Changes to a minibinder against a DUF5615 family PIN-like protein

The target is a DUF5615 family PIN-like protein from an Acidobacteriaceae bacterium.

Target sequence: MKLLFDANLSPRLVDKLLDLFPDSIHLFDLPLPRKAPDQVIWSYAKHNGYSIITTDGDDYPPLTRRYGPPPQVILLESWRYPTKLALELIRANAILIAEFSATSGGLLILRA

Starting binder sequence: NKLLEKLKELYEKKKRAYEKEGKKKGISLKNFLIIKAAEFFEIVKSYGSKKIEEKLFSFFNQDENFEKFLKEVLQ

The predicted pose of the binder on its target:
């Protein structure tokens, strides 16, 4: 499972999660223009095999709800998580994320 | 119509760029167009039709060809 980390999450999460999610990428490292619409980023994730991880319930979750997975979306419910807490939440739920990746479900919400 | 002409011109320009650069890098035409998609959305958003914008997104989102999208613009 490859993760695409949204702009509100630290790029350091890519390196800190290499053991669990190799080949993951941060939004700023995509070959897309700075002002790419959410629809373009969502379509990029779909066609390149990424699942999107975000803290914003209004950006990618509605697209996957309306159009269906892929891509799957993982929502960290609280945009105020510091990087350390986001890392801990992702690690604590690694089995749940792996189980979710094997389903046809579009949205997984993680709560601290 | 002028929207159709602008979209055709942009598509042909990107298709020519794909044949020069993208094809030999082993990426698909669809992925190349997704990387360049913001210009298409700017044209459609400036025209002001939400329905055409949704059809453009459907083109990028699904395995549809550009000619099907253009026919839907005419309707």
């Amino acid at each position: 499972m490859k993760l695409l980390f949204d702009a509100n999450l630290s790029p350091r999460l890519v390196d800190k999660l290499l053991d669990l999610f190799p080949d993951s990428i941060h939004l700023f490292d995509l070959p897309l223009p700075r002002k790419a619409p959410d629809q373009v980023i969502w379509s990029y994730a779909k066609h390149n095999g990424y699942s999107i991880i975000t803290t914003d319930g209004d950006d990618y979750p509605p697209l996957t709800r309306r159009y269906g997975p892929p891509p799957q979306v993982i929502l960290l419910e609280s945009w105020r998580y510091p990087t350390k807490l986001a890392l801990e939440l992702i690690r604590a739920n690694a089995i749940l994320i792996a189980e979710f990746s094997a389903t046809s479900g579009g949205l997984l919400i993680l709560r601290a | 119509n002028k929207l159709l002409e602008k979209l055709k011109e942009l598509y042909e320009k990107k298709k020519r760029a794909y044949e020069k650069e993208g094809k030999k890098k082993g990426i698909s035409l669809k992925n190349f167009l997704i990387i360049k998609a913001a210009e298409f959305f700017e044209i459609v958003k400036s025209y002001g039709s939400k329905k055409i914008e949704e059809k453009l997104f459907s083109f990028f989102n699904q395995d549809e060809n550009f000619e099907k999208f253009l026919k839907e613009v005419l309707q």

All structures and effects on binding here are computed predictions, not laboratory measurements.

1. The starting binder, the first parent, has no reliable placement on the target. What happens on changing its asparagine 31 to glutamate, in helix 2? Result: The variant is predicted to bind better and becomes the parent. Glu31 only grazes target Tyr44 and Asn48, too little contact to explain the gain.

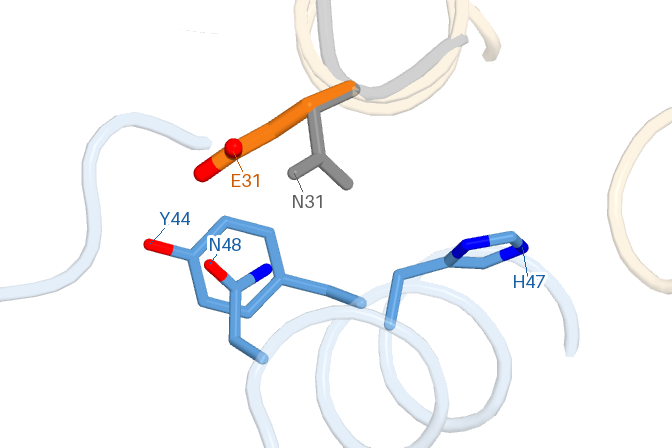
Asparagine 31 (gray) to glutamate (orange), with target Tyr44, His47 and Asn48 in blue. Dashes in these pictures mark polar contacts in a single prediction; the description keeps to bonds found in a majority of the models.

2. Binder Ile34, in helix 2, rests against target Ser43, Tyr44 and His47. What does changing isoleucine 34 to valine do? Result: It scores about level with the parent, which stays. Valine reaches the same three residues, suggesting that the extra carbon is dispensable, although binder Ile35 loses contact with target Pro31.

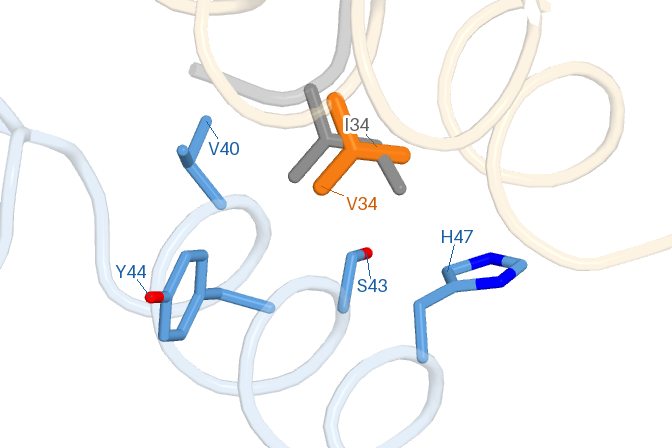
Isoleucine 34 to valine, with target Val40, Ser43, Tyr44 and His47.

3. Next along helix 2, binder Ile35 touches target Pro31, Leu32 and Tyr44. How does isoleucine 35 to leucine fare? Result: The predicted effect is positive, and the change is kept. Leu35 holds Pro31 and Tyr44 but leaves Leu32, while binder Lys45 now meets target Pro37. The different branching may let the helix settle more comfortably.

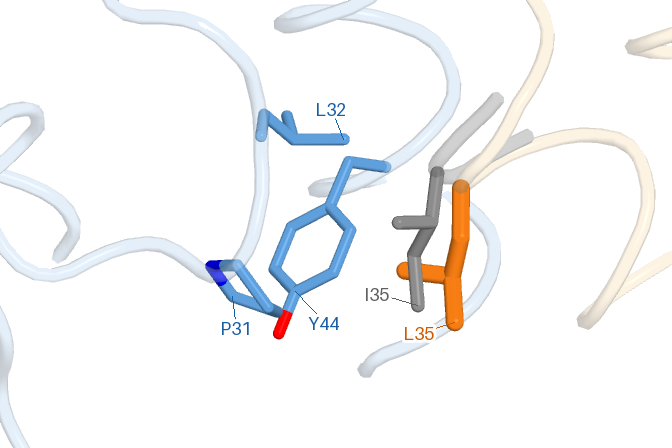
Isoleucine 35 to leucine, beside target Pro31, Leu32 and Tyr44.

4. In helix 3, binder Glu54 forms a salt bridge with target Arg66. What follows from glutamate 54 to aspartate? Result: Predicted binding is essentially unchanged, so the parent stays. The shorter acid keeps the bridge, which probably explains the tie. Binder Asn61 trades its packing against target Ser43 and Lys46 for a backbone hydrogen bond to Lys46.

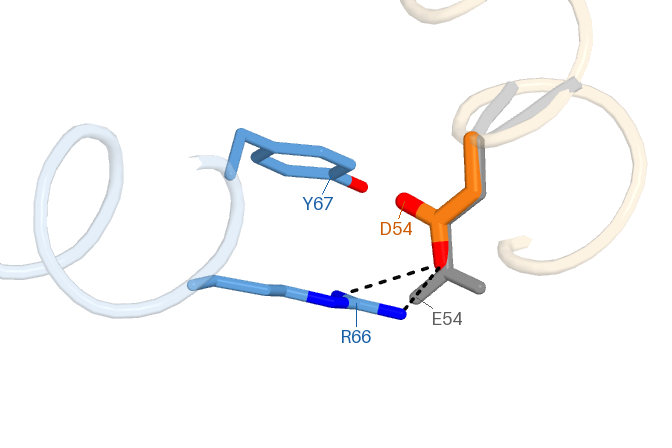
Glutamate 54 to aspartate, with target Arg66 and Tyr67.

5. Binder Phe60, in helix 3, makes a backbone hydrogen bond to target His47. What is the effect of phenylalanine 60 to serine? Result: The variant is far less likely to bind, by the model, and is dropped. It has no reliable placement. A backbone bond does not explain this, but the ring may support the binder's own fold.

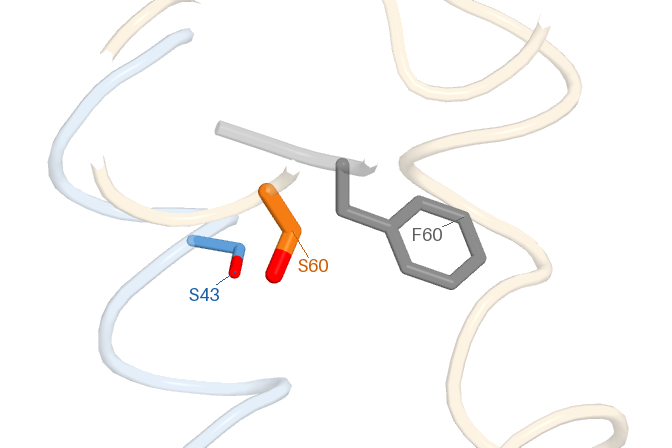
Phenylalanine 60 to serine, overlaid on the parent's pose, with target Ser43.

6. At the same link to target His47, how does changing binder phenylalanine 60 to arginine turn out? Result: It scores far below the parent and is set aside. No convincing complex forms. Since both a small polar residue and a long charged one fail, the position seems to need hydrophobic or aromatic character.

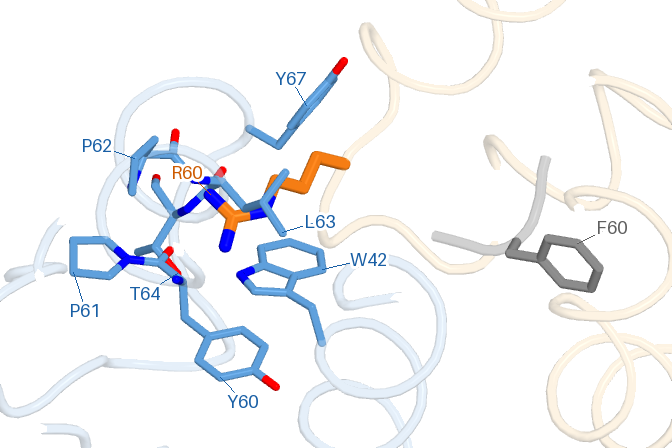
Phenylalanine 60 to arginine, overlaid on the parent's pose, with target residues including Trp42, Leu63 and Tyr67.

7. Binder Ala38, in helix 2, lightly brushes target Pro33, Pro37 and Val40. What comes of alanine 38 to methionine? Result: The change is predicted to diminish binding sharply and is discarded. The binder's position becomes uncertain, plausibly because the helix lies too close to the target here to fit a long side chain.

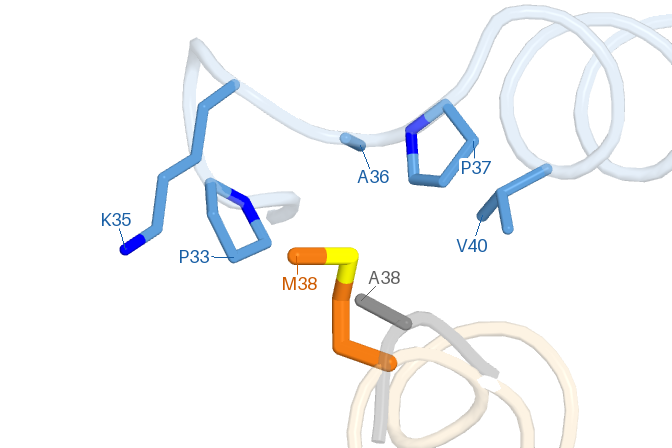
Alanine 38 to methionine, with target residues including Pro33, Pro37 and Val40.

8. In helix 3, binder Phe57 nestles against target Gln39, Trp42, Leu63 and Tyr67, while binder Phe60 bonds to target His47. What about phenylalanine 57 to aspartate with phenylalanine 60 to glutamine? Result: The predicted effect is strongly negative, and neither is kept. No dependable pose remains. A charge in that largely hydrophobic patch is probably costly, but either change could be responsible.

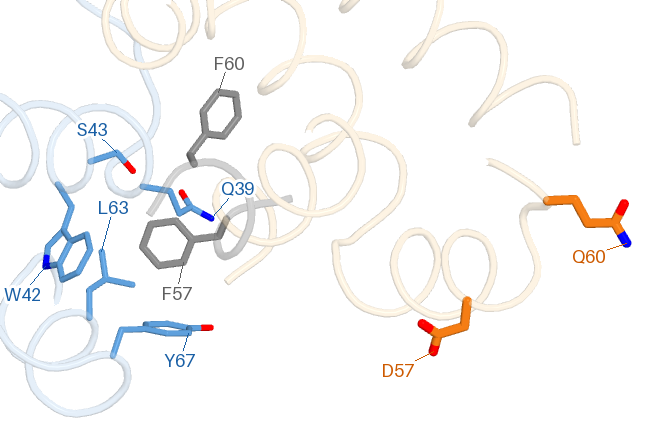
Phenylalanine 57 to aspartate and phenylalanine 60 to glutamine, overlaid on the parent's pose, with target Gln39, Trp42, Ser43, Leu63 and Tyr67.

9. Binder Ile34 touches target Ser43, Tyr44 and His47; binder Asn61, in helix 3, touches target Trp42, Ser43 and Lys46, hydrogen bonding to Ser43. How do isoleucine 34 to lysine and asparagine 61 to glutamine fare together? Result: The variant is predicted to bind much worse, so the parent stays. Its placement is unresolved. A partly buried charge or an overlong amide could be the cause.

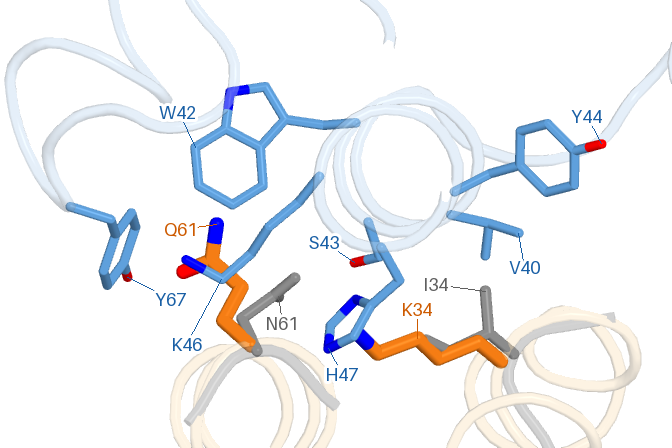
Isoleucine 34 to lysine and asparagine 61 to glutamine, overlaid on the parent's pose, with target residues including Trp42, Ser43 and Tyr44.

10. Binder Ile34 still touches target Ser43, Tyr44 and His47, and binder Glu54 pairs with target Arg66. What happens when isoleucine 34 to valine accompanies glutamate 54 to aspartate? Result: The pair scores above the parent, and both carry forward. Val34 keeps Ser43 and Tyr44, Asp54 keeps the salt bridge, and binder Asn61 loses its contacts with target Ser43. Each change was neutral alone, the valine on an earlier parent, and the contacts do not explain their joint benefit.

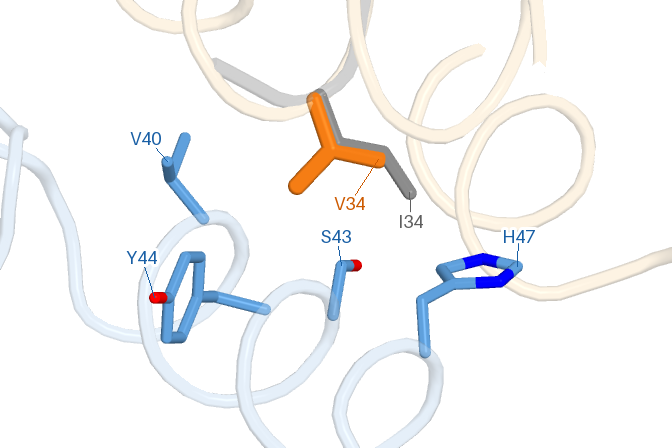
Isoleucine 34 to valine, beside target Val40, Ser43, Tyr44 and His47.

11. In helix 2, binder Phe41 covers target Pro37, Gln39 and Val40, and binder Lys45 also touches that proline. What do phenylalanine 41 to glutamine and lysine 45 to glutamine do? Result: By the model, the variant is much less likely to bind, and it is dropped. It finds no clear position, perhaps because nonpolar packing around target Pro37 is lost. The two effects cannot be separated.

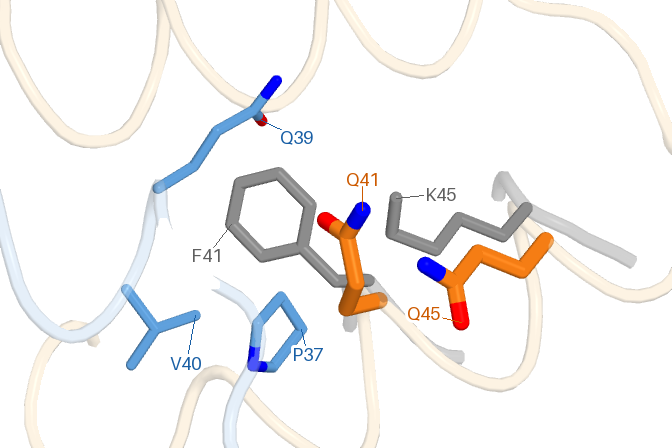
Phenylalanine 41 and lysine 45, each to glutamine, with target Pro37, Gln39 and Val40.

12. Binder Lys30, in helix 2, only just reaches target His47. How does lysine 30 to arginine compare? Result: It scores far below the parent and is not kept. Arg30 retains the positive charge and sits more fully against His47, so the contacts leave the drop unexplained.

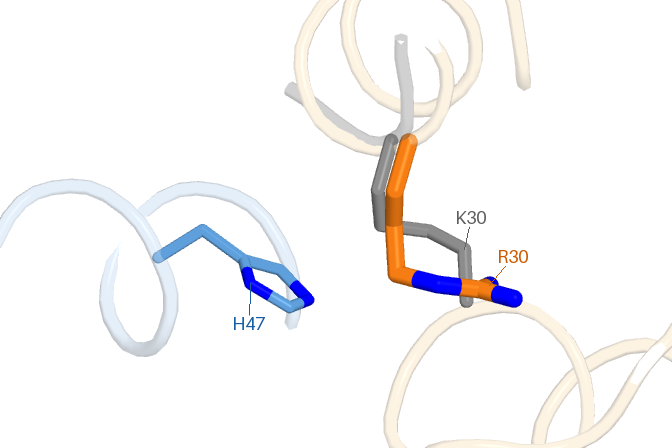
Lysine 30 to arginine, with target His47.

13. Binder Val34 lies against target Ser43 and Tyr44. What follows from valine 34 to serine? Result: The change is predicted to diminish binding greatly, and valine stays. The complex is no longer well defined. With isoleucine and valine both tolerated, serine likely offers too little nonpolar surface to the target's tyrosine ring.

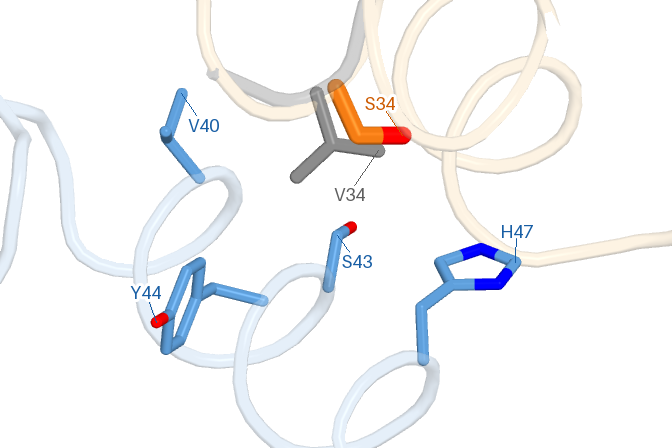
Valine 34 to serine, overlaid on the parent's pose, with target Val40, Ser43, Tyr44 and His47.

14. Binder Ala37, in helix 2, sits against target Val40. What is the effect of alanine 37 to methionine? Result: The variant is predicted to bind far worse and is discarded. It has no trustworthy placement. As at binder position 38, methionine probably crowds a close fit.

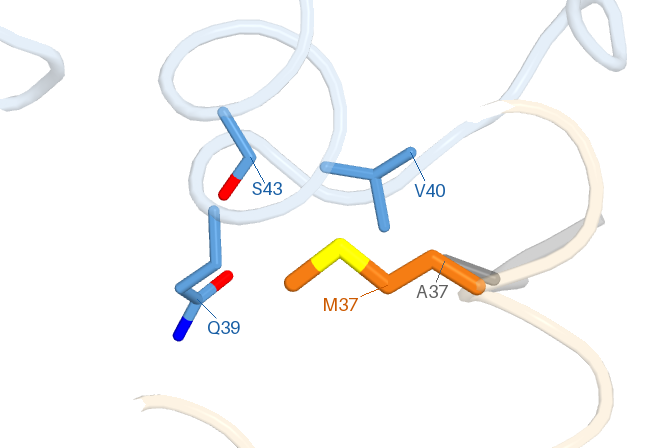
Alanine 37 to methionine, with target Gln39, Val40 and Ser43.

15. Binder Phe57 contacts target Gln39, Trp42, Leu63 and Tyr67. How does phenylalanine 57 to valine turn out? Result: The predicted effect is strongly negative, leaving the parent in place. The binder loses its defined pose. Valine is hydrophobic but probably too short to span this patch, and it is less suited to a helix.

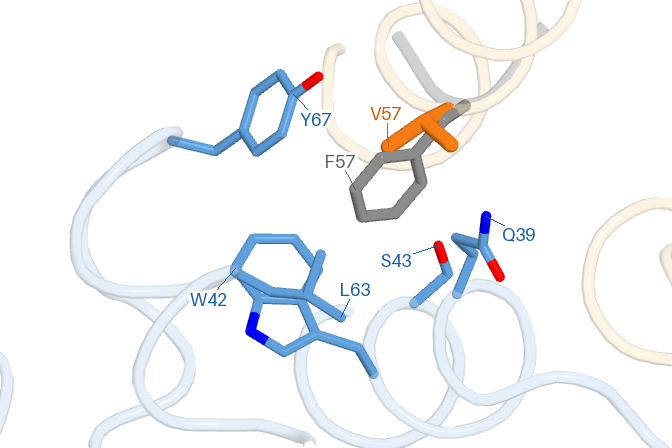
Phenylalanine 57 to valine, overlaid on the parent's pose, with target residues including Trp42, Leu63 and Tyr67.

16. Facing those same four target residues, what does binder phenylalanine 57 to arginine do? Result: This variant scores far below the parent and is dropped. No reliable complex emerges. Arginine can stack on aromatic rings, but here that seemingly cannot repay the cost of burying its charge.

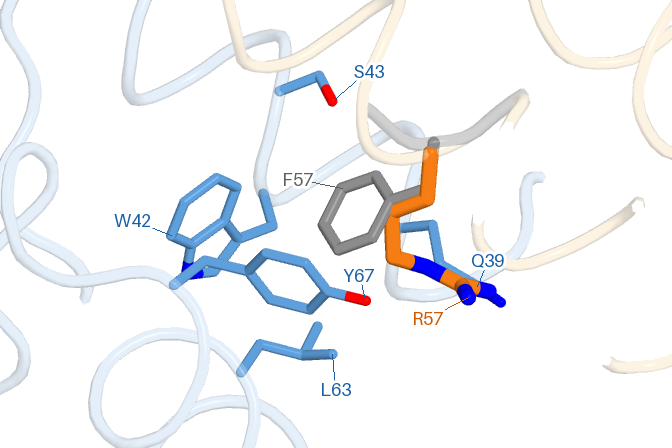
Phenylalanine 57 to arginine, overlaid on the parent's pose, with target residues including Trp42, Leu63 and Tyr67.

17. Binder Phe41 lies across target Pro37, Gln39 and Val40. What comes of phenylalanine 41 to tyrosine? Result: The change is predicted to boost binding greatly and is kept. Tyr41 retains all three contacts, and binder Asn61 regains its packing and hydrogen bond with target Ser43. The hydroxyl has no evident bonding partner on the target, so it may help by subtly reseating the binder.

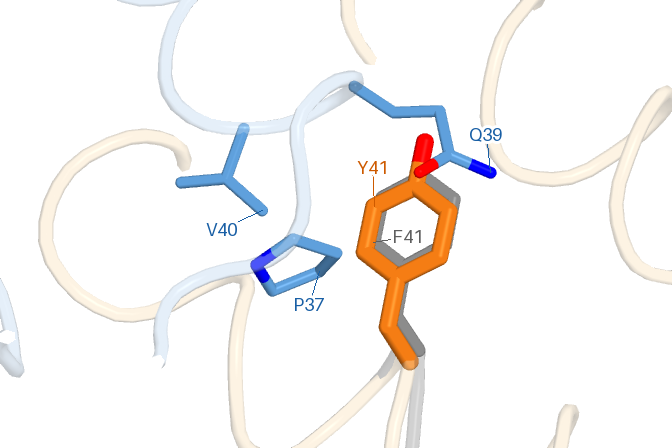
Phenylalanine 41 to tyrosine, with target Pro37, Gln39 and Val40.

18. Binder Phe57 meets target Gln39, Trp42, Leu63 and Tyr67, and binder Asn61 meets target Trp42, Ser43 and Lys46. What about phenylalanine 57 to leucine with asparagine 61 to serine? Result: The variant is far less likely to bind, by the model, and neither change is kept. Its placement is uncertain. Losing the ring, the amide's bond to target Ser43, or both may be responsible.

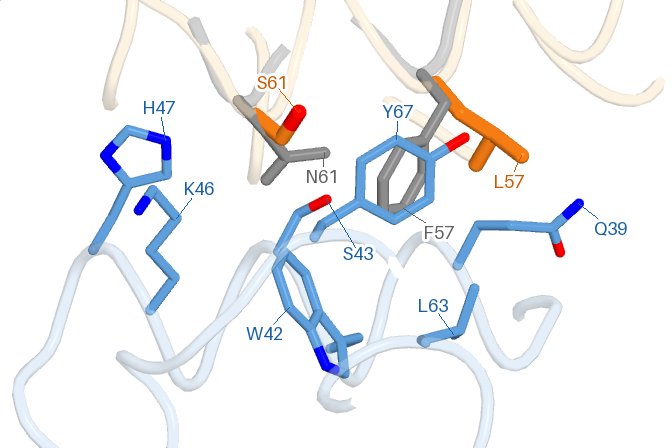
Phenylalanine 57 to leucine and asparagine 61 to serine, overlaid on the parent's pose, with target residues including Trp42, Ser43 and Tyr67.

The best design comes from trial 17 and carries Glu31, Val34, Leu35, Tyr41 and Asp54. It has a confidently modelled interface and is predicted to bind far better than the start.

Final binder sequence: NKLLEKLKELYEKKKRAYEKEGKKKGISLKEFLVLKAAEFYEIVKSYGSKKIEDKLFSFFNQDENFEKFLKEVLQ

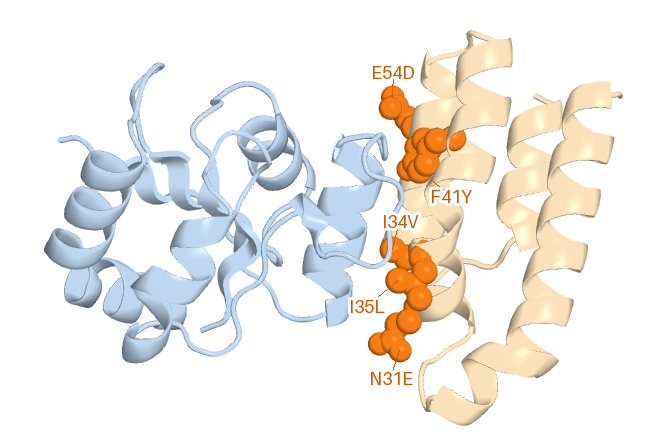
The final complex, with the target pale blue, the binder pale orange and side chains that differ from the start as orange spheres.

The predictions favor a binder that meets this target with two helices. Helix 2 does best with tyrosine at 41 over target Pro37, Gln39 and Val40, aliphatic residues at 34 and 35 against target Tyr44, and small alanines at 37 and 38 beside target Val40 and Pro33. Binder Lys45 adds contact with target Pro37, and glutamate is preferred to asparagine at 31.

On helix 3, the predictions favor phenylalanine at 57, against target Gln39, Trp42, Leu63 and Tyr67, and at 60. Binder Asn61 and Glu53 supply hydrogen bonds to target Ser43 and Gln39 respectively, though no trial isolates either. The choices to avoid in the binder are methionine at 37 or 38, serine at 34, small or charged replacements at 57 or 60, and arginine at 30.